The target was the sulfur reduction protein DsrE from Pseudomonadota.

Target sequence: MILFILNNQPYDGSDKTYNALRLIKNVHQKGEEVNVFLMSDAVDLAREATQKPDFYDYDLVAMLKALYDDGADLKVCGTCMARCGINKNQPYFSDDVKGTMDILGDWTIAATKVVTF

Starting nanobody, numbered sequentially along the chain: QVQLVESGGGLVQAGGSLRLSCAASGRTISDYYVGWFRQAPGKERESVAAIRMRSGYAHYADSVKGRFTISRDNSKNTVYLQMNSLKPEDTAVYYCAAAQYTAFDYLPLWQYWGQGTQVTVSS

Modelled complex:
Amino acid sequence: MILFILNNQPYDGSDKTYNALRLIKNVHQKGEEVNVFLMSDAVDLAREATQKPDFYDYDLVAMLKALYDDGADLKVCGTCMARCGINKNQPYFSDDVKGTMDILGDWTIAATKVVTF
Amino acid sequence: QVQLVESGGGLVQAGGSLRLSCAASGRTISDYYVGWFRQAPGKERESVAAIRMRSGYAHYADSVKGRFTISRDNSKNTVYLQMNSLKPEDTAVYYCAAAQYTAFDYLPLWQYWGQGTQVTVSS
């Protein structure tokens, strides 16, 4: 299993989140098991309130949802809900994605590779 | 609490087929991963296949890819393993397991386990 930890605000003026999602998709399509953990300001990526800005070409929330629906496992830091992102206290798009430090710890130990963005 | 009961094991000749079933009870497993694992005598338990019950996305060990198919029926709270082109090396006790989050090859994350069903493939 390859663990991806995302830390950066989506739509922060960089392609960091877009490039992370492209790599996750590519690795997943090669048959590798991928697990994605969102923490810090990256938790906005799992929020329905997060909107694509008009000048950006990619809907990053939709890209994440497509990976989740295609079988990539996704957890999002629960304690970050009130503390992180632009859309503080807005719900994650599903209750079953709520994650904990215990889940992140278990995934970190189980992973053959850990990649952070 | 989730309880898992395997069925469908038995004796089969090499090249033959078997279909295993894993029935879950105690609660609905629609938001769980369900996996099949096997253990041959004197060997460690290994991952065979797993399915995400919500989406139907499946993962397979390289040794069974193209021969085995995992499937689910959420209405029956049941998971199946169709095993085709069976080899003597497939002889093992087969276990069903369930988890809310997983790493396919990392057995400690699998929370609930069945009792196992014996599969024997004769040459």

All structures here were computed, and each change in binding reflects how a structure prediction model rated that variant's interface, with nothing measured.

The first design changed the binder's serine 55 to asparagine in CDR2 and tyrosine 101 to histidine in CDR3. It scored below the starting nanobody, which remained the baseline. Asn55 turned a faint contact with the target's Asp69 into a hydrogen bond to its backbone. His101 still lay against the target's Ile103 and Trp107, but lost tyrosine's packing and hydrogen bond with Asp106. The shorter ring may have cost more than Asn55 gained, although the substitutions were not tested separately.

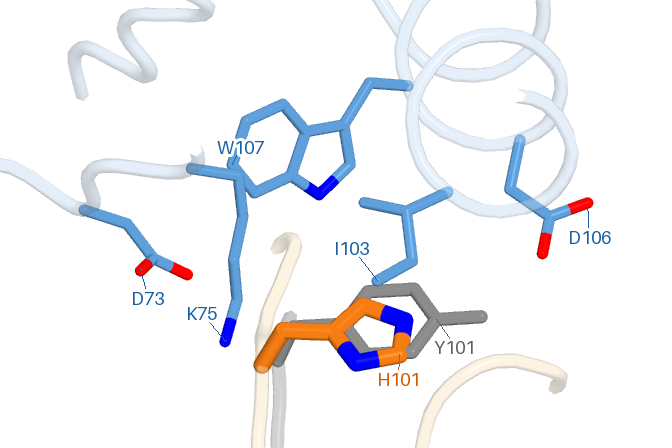
Tyrosine 101 to histidine near the target's Ile103, Asp106 and Trp107, with the old side chain gray, the new one orange and target residues blue. Each close-up shows one of several predicted models, with close polar atoms joined by dashes; the text counts only contacts that most of the models share.

Within CDR2, arginine 52 went to asparagine and tyrosine 57 to arginine. Predicted binding was reduced, and neither was kept. Arg52 had rested against the target's Tyr68 and hydrogen-bonded to its side chain and backbone, whereas the shorter Asn52 bonded to the backbone of Gly71. Arg57 gained hydrogen bonds to the target's His28 but gave up tyrosine's packing with Asp70 and Gly71. CDR3 picked up contacts with the target's Lys75 and Asp73 while losing Met1. The new contacts apparently did not repay the lost ones.

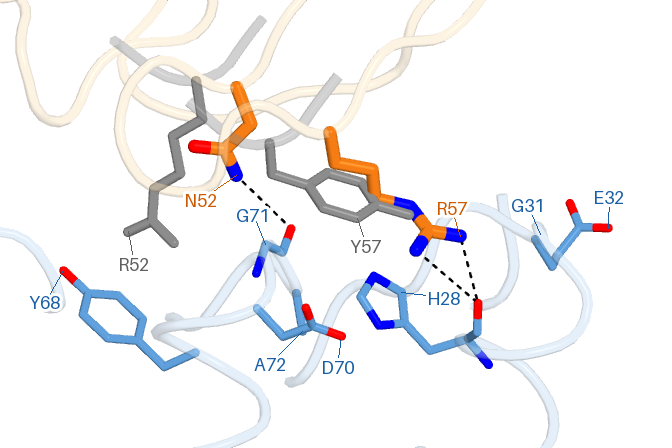
Arginine 52 to asparagine and tyrosine 57 to arginine, near the target's His28, Tyr68, Asp70 and Gly71.

Changing both alanine 103 and phenylalanine 104 to arginine in CDR3 had a strongly negative predicted effect. In the baseline, Ala103 sat against the target's Met1, and the backbone of Phe104 hydrogen-bonded to the target's Glu33. The variant could not be placed reliably, so its contacts were unknown. Adjacent long, charged side chains may have fitted poorly where the loop approached the target so closely.

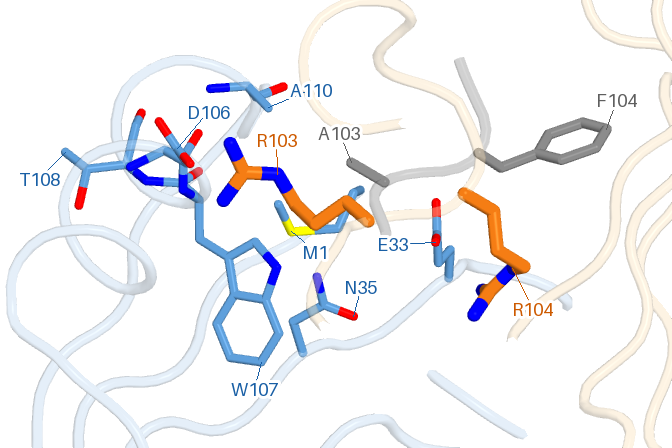
Alanine 103 and phenylalanine 104 to arginine, overlaid on the baseline pose near the target's Met1 and Glu33.

With threonine 102 changed to methionine and tyrosine 106 to tryptophan, the nanobody scored far below the baseline. Thr102 had made backbone hydrogen bonds to the target's Asn35 and Trp107, and Tyr106 had leaned on the target's Ala110. No dependable binding arrangement emerged. Both CDR3 replacements were larger, and either might have disturbed the loop's fit.

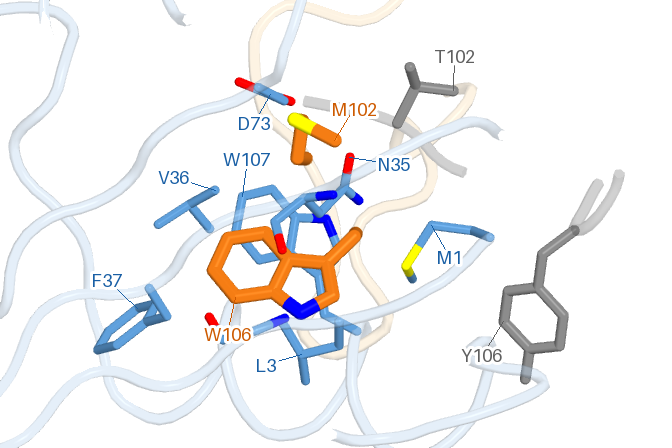
Threonine 102 to methionine and tyrosine 106 to tryptophan, overlaid on the baseline pose near the target's Met1, Asn35 and Trp107.

Another design combined tyrosine 57 to alanine with threonine 102 to serine. It was predicted to bind much more weakly, and its position on the target was uncertain. Alanine removed the CDR2 ring that had covered the target's His28, Asp70 and Gly71. Serine could in principle make the same backbone bonds as threonine, but it lacks the branch that helps hold a chain extended. Lost surface and a looser CDR3 were both plausible causes.

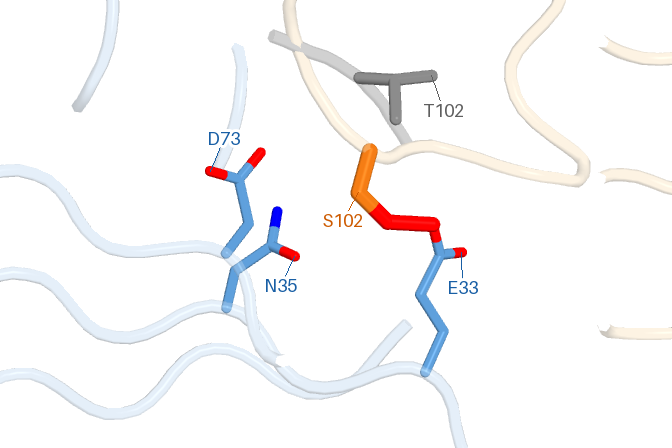
Threonine 102 to serine beside the target's Glu33, Asn35 and Asp73.

Tyrosine 33 to glutamate in CDR1 came with tyrosine 101 to proline. Predicted binding was sharply reduced, with no trustworthy complex. Tyr33 had touched and hydrogen-bonded to the target's Asp73, so glutamate would have brought like charges together. Proline, besides restricting the backbone, had neither the ring area nor the hydroxyl that Tyr101 used against the target's Ile103, Asp106 and Trp107.

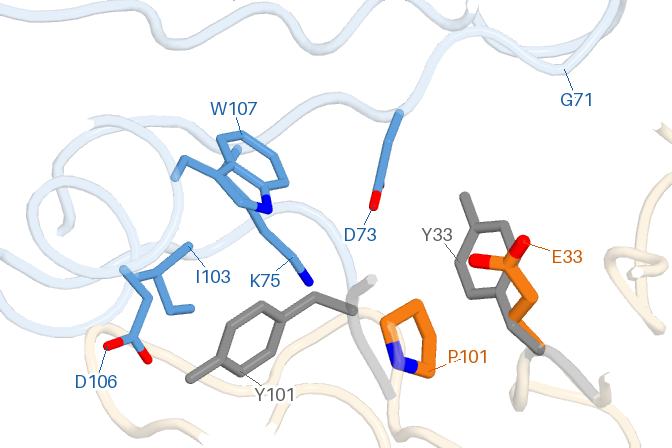
Tyrosine 33 to glutamate and tyrosine 101 to proline, overlaid on the baseline pose near the target's Asp73, Ile103, Asp106 and Trp107.

Threonine 102 to serine returned, now with phenylalanine 104 to tyrosine, and the design scored far below the baseline. The model could not settle on a placement. Both substitutions were chemically mild, and both original residues had bonded to the target through their backbones, so the old contacts did not explain the drop. These side chains may have mattered for the shape of CDR3 itself.

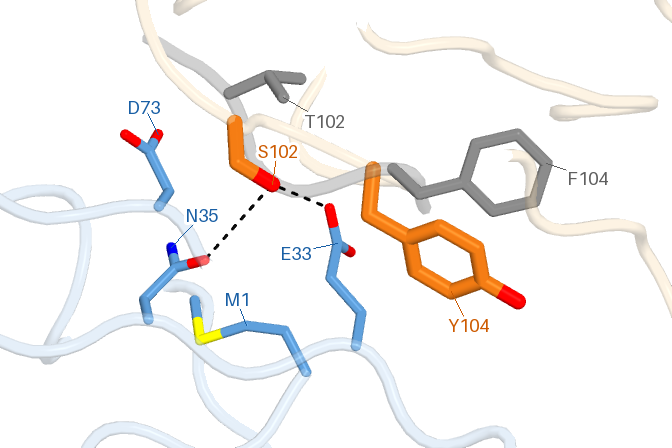
Threonine 102 to serine and phenylalanine 104 to tyrosine, near the target's Met1, Glu33, Asn35 and Asp73.

The predicted effect of tyrosine 33 to lysine together with proline 108 to glycine was strongly negative. Lysine might have paired with the target's Asp73, but no reliable structure showed whether it did. The binder's Pro108 had made no consistent target contact. Even so, replacing a rigid residue with the most flexible one could have loosened CDR3, so the result could not be pinned on lysine.

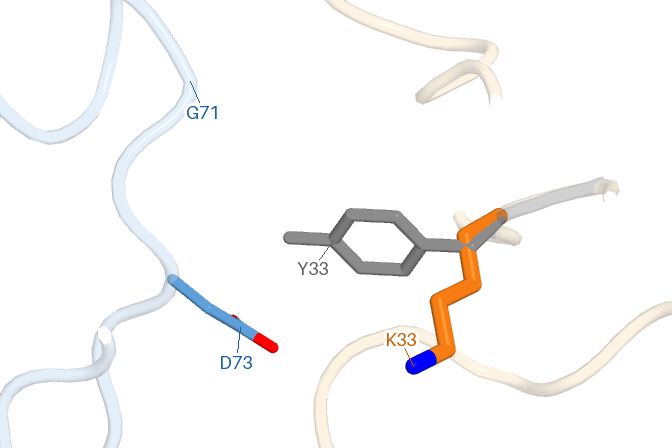
Tyrosine 33 to lysine, overlaid on the baseline pose near the target's Gly71 and Asp73.

When arginine 52 became tyrosine and tyrosine 57 became proline, predicted binding fell steeply and the complex was poorly defined. The substitutions removed the arginine that bonded to the target's Tyr68 and the ring that lay across His28, Asp70 and Gly71. Proline may also have distorted CDR2.

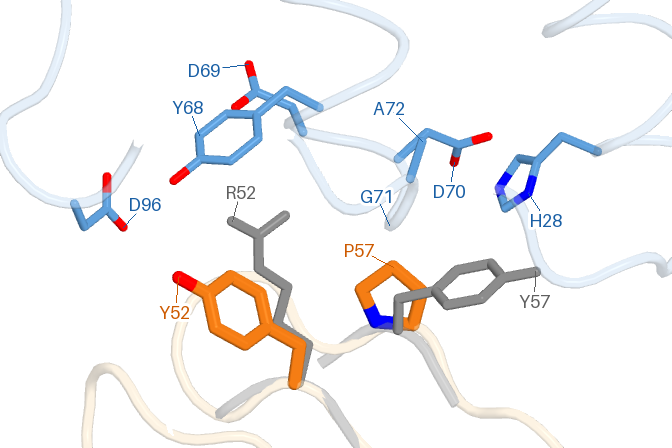
Arginine 52 to tyrosine and tyrosine 57 to proline, overlaid on the baseline pose near the target's His28, Tyr68, Asp70 and Gly71.

A design carrying arginine 54 to tyrosine and phenylalanine 104 to tyrosine was predicted to bind far more weakly. Arg54, in CDR2, had formed a salt bridge with the target's Asp96, which a neutral tyrosine could not reproduce. However, the variant had no credible placement, and Tyr104 had already appeared in a low-scoring design, leaving the cause open.

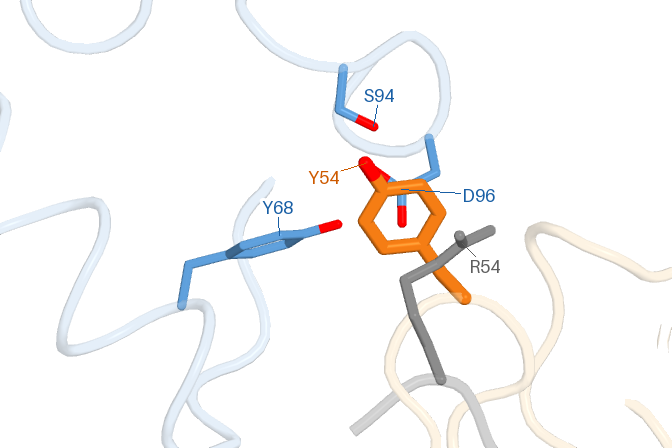
Arginine 54 to tyrosine near the target's Tyr68, Ser94 and Asp96.

Tyrosine 101 to isoleucine and tyrosine 106 to alanine together scored far below the baseline, with no convincing fit to the target. The original rings had covered a helical stretch of the target comprising Ile103, Asp106, Trp107 and Ala110. Smaller aliphatic side chains probably covered less of it, and isoleucine could not hydrogen-bond to Asp106.

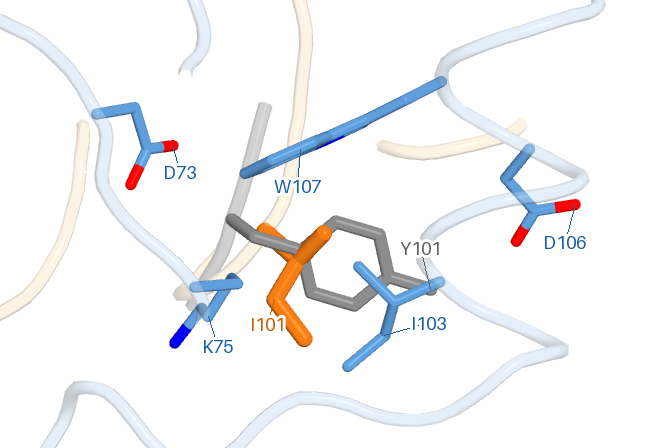
Tyrosine 101 to isoleucine near the target's Ile103, Asp106 and Trp107.

Aspartate 31 to serine in CDR1 was paired with tyrosine 57 to tryptophan. Predicted binding was improved, and this design became the baseline. Trp57 kept contact with the target's His28 and Gly71, traded Asp70 for Glu32 and Glu33, and added a hydrogen bond to His28. Ser31 only grazed the target's Asp96, where Asp31 had made no lasting contact. Meanwhile, the binder's Arg52 shifted from the target's Tyr68 toward Gly71, and Tyr33 lost its hydrogen bond to Asp73. The broader ring was a likely contributor, though removing a negative charge may also have helped.

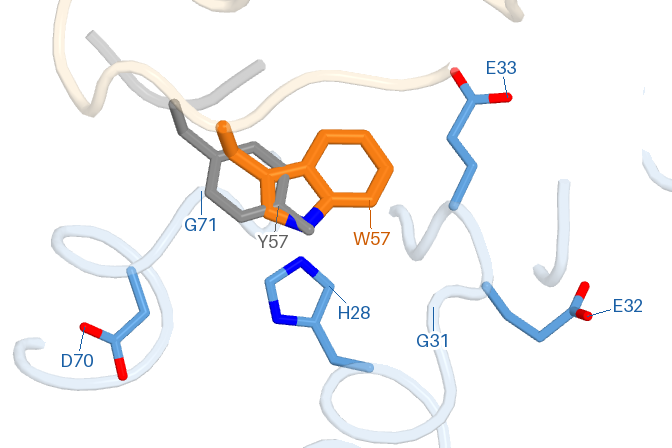
Tyrosine 57 to tryptophan among the target's His28, Glu32, Glu33, Asp70 and Gly71.

On this background, threonine 102 to tyrosine and phenylalanine 104 to leucine had a large negative predicted effect. Tyr102 kept the backbone bonds to the target's Asn35 and Trp107, added one to Asp73, and pressed against Glu33 and Asp73. Leu104, however, lost the backbone bond to the target's Glu33, and Trp57 lost its hold on His28 and Glu33. The binder's Tyr33 and Arg52 regained earlier contacts, suggesting that the whole nanobody had shifted. Local gains evidently did not guarantee a better interface.

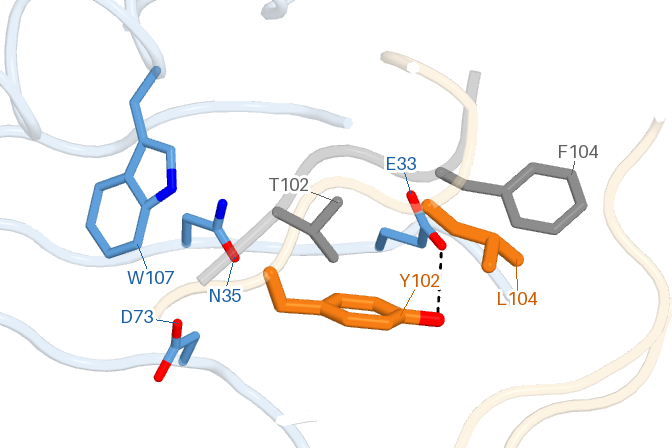
Threonine 102 to tyrosine and phenylalanine 104 to leucine, near the target's Glu33, Asn35, Asp73 and Trp107.

Next, arginine 52 was changed to lysine and serine 55 to aspartate. The design scored far below the baseline and could not be positioned with confidence. Arg52 had lain against the target's Gly71 and formed a salt bridge with Asp73. Lysine kept the charge but lacked arginine's flat, multiply bonding tip. Ser55 had skimmed the target's Asp69, Asp70 and Gly71, an acidic patch likely to repel aspartate.

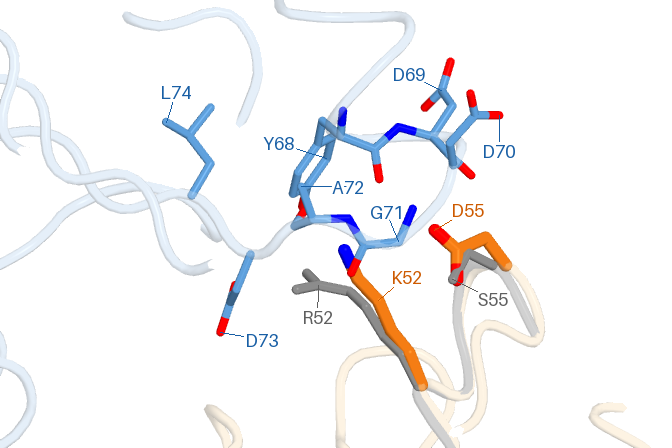
Arginine 52 to lysine and serine 55 to aspartate, overlaid on the baseline pose near the target's Asp69, Asp70, Gly71 and Asp73.

Predicted binding was greatly reduced by threonine 102 to serine combined with phenylalanine 104 to asparagine. No reliable arrangement showed whether the backbone bonds to the target's Glu33, Asn35 and Trp107 survived. Larger and smaller replacements at these positions had now fared poorly, consistent with a loop that needed a precise shape, though each had come with a second substitution.

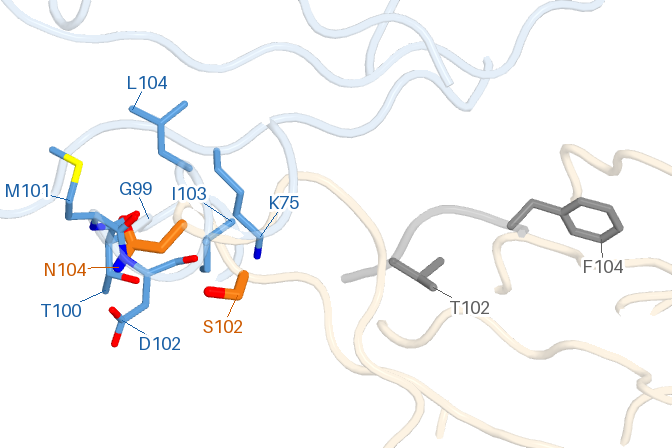
Threonine 102 to serine and phenylalanine 104 to asparagine, with the target's Lys75 and Gly99 through Leu104.

In CDR1, serine 31 went back to aspartate and tyrosine 33 became arginine. This design was predicted to bind more tightly and took over as the baseline. Tyr33 had merely rested against the target's Asp73, whereas Arg33 formed a salt bridge with it. Asp31 touched the target's Asp96, bringing like charges close. The salt bridge plausibly outweighed that repulsion.

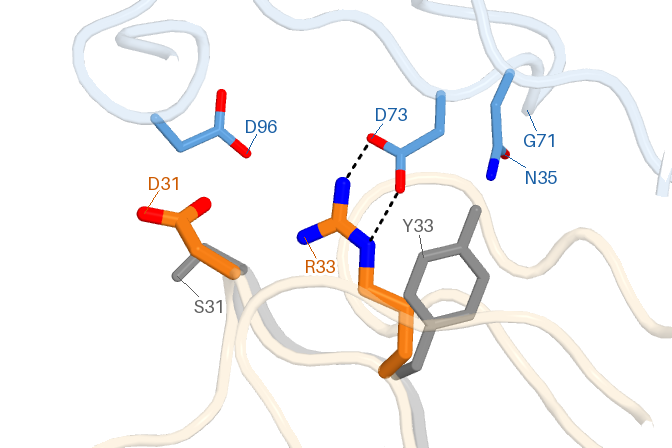
Tyrosine 33 to arginine and serine 31 to aspartate, near the target's Asp73 and Asp96.

Replacing both tyrosine 101 and threonine 102 with arginine gave a strongly negative predicted effect and left the placement unresolved. The aromatic ring against the target's Ile103, Asp106 and Trp107 was gone, as was the compact residue whose backbone bonded to Asn35 and Trp107. Nearby acidic target residues were apparently not enough to make positive charge useful here.

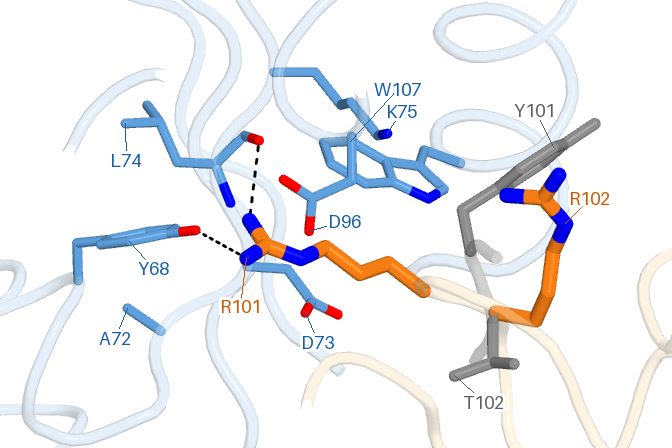
Tyrosine 101 and threonine 102 to arginine, near the target's Asp73, Lys75 and Trp107.

Aspartate 31 to proline with tyrosine 101 to phenylalanine scored far below the baseline. Pro31 removed the like-charge contact and only brushed the target's Asp96. Phe101, lacking a hydroxyl, lay against the target's Lys75 and Ile103 and lost Asp106 and Trp107, although the binder's Tyr106 now touched Asp106. Arg33 switched its salt bridge from the target's Asp73 to Glu33, while Arg52 lost bonds it had by then formed with Glu33 and Asn35. The missing hydroxyl or a stiffened CDR1 could have driven this rearrangement.

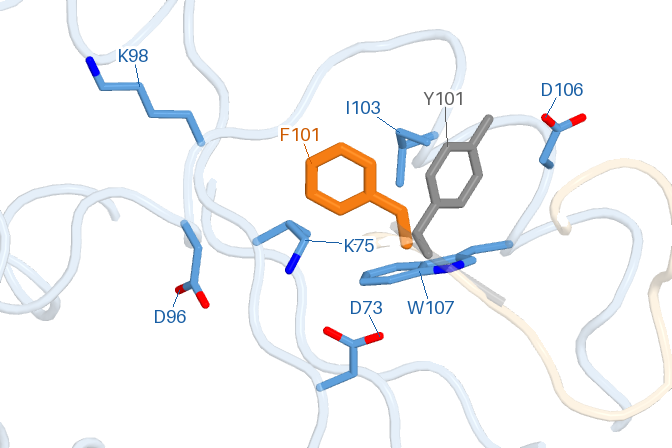
Tyrosine 101 to phenylalanine near the target's Lys75, Ile103, Asp106 and Trp107.

Aspartate 31 to serine and arginine 33 to glutamine had a positive predicted effect, and both were kept. Ser31 relieved the charge conflict with the target's Asp96. Gln33 replaced the salt bridge to Asp73 with a hydrogen bond, and the binder's Arg52 lost its packing with Gly71. A positive charge at position 33 was therefore not required. This design differed from the earlier Ser31 and Trp57 baseline only at position 33, so on that background glutamine was favored over tyrosine.

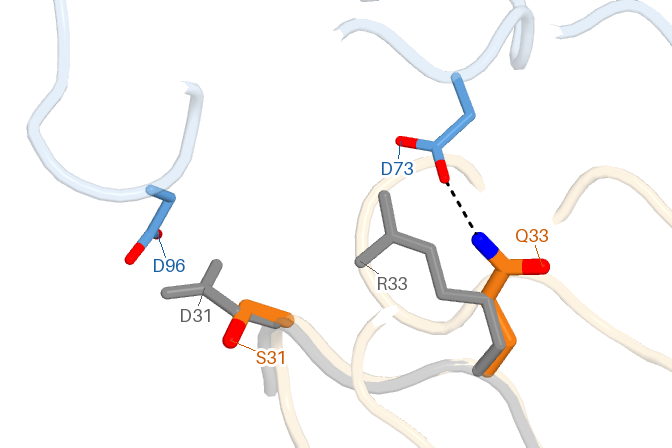
Arginine 33 to glutamine and aspartate 31 to serine, near the target's Asp73 and Asp96.

That design was the best overall and scored far above the starting nanobody, with a confidently modelled interface. It carried aspartate 31 to serine, tyrosine 33 to glutamine and tyrosine 57 to tryptophan.

Final sequence: QVQLVESGGGLVQAGGSLRLSCAASGRTISSYQVGWFRQAPGKERESVAAIRMRSGWAHYADSVKGRFTISRDNSKNTVYLQMNSLKPEDTAVYYCAAAQYTAFDYLPLWQYWGQGTQVTVSS

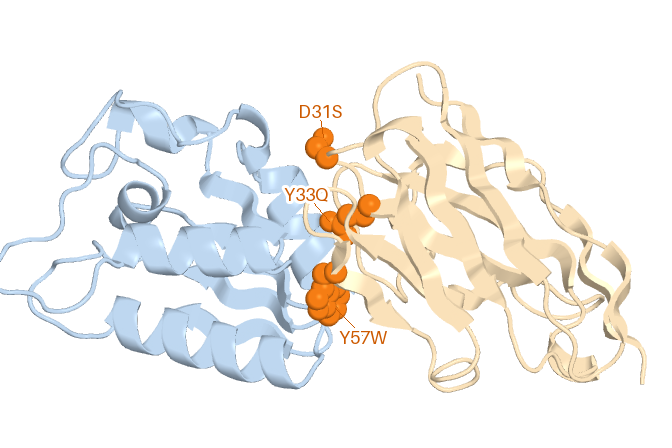
The final complex, with the target pale blue, the binder pale orange and side chains that differ from the start as orange spheres.

For this target, the predictions favored an unchanged CDR3. Tyr101 supplied a ring against the target's Ile103 and Trp107 and a hydrogen bond to Asp106. Thr102 and Phe104 presented their backbones to the target's Asn35, Trp107 and Glu33, while the small Ala103 met Met1. The binder's Tyr106 covered the target's Ile109 and Ala110, and its Leu109 lay against Asp106.

In CDR2, they favored a broad aromatic side chain at position 57, with tryptophan spanning the target's His28, Glu32, Glu33 and Gly71, and they favored keeping both arginines. In the final model, Arg52 formed a salt bridge with the target's Glu33 and hydrogen bonds to Asn35 and the backbones of Val34 and Gly71, while Arg54 engaged Tyr68 and Asp69. In CDR1, they favored a polar hydrogen-bond donor at position 33 facing the target's Asp73, and a small neutral residue at 31 near Asp96.

Because substitutions came in pairs, the warnings are less certain for any single position. The predictions argued against acidic side chains facing the target's aspartates, new prolines in the binding loops, loss of the ring or hydroxyl at binder position 101, and even mild changes across positions 102 to 104.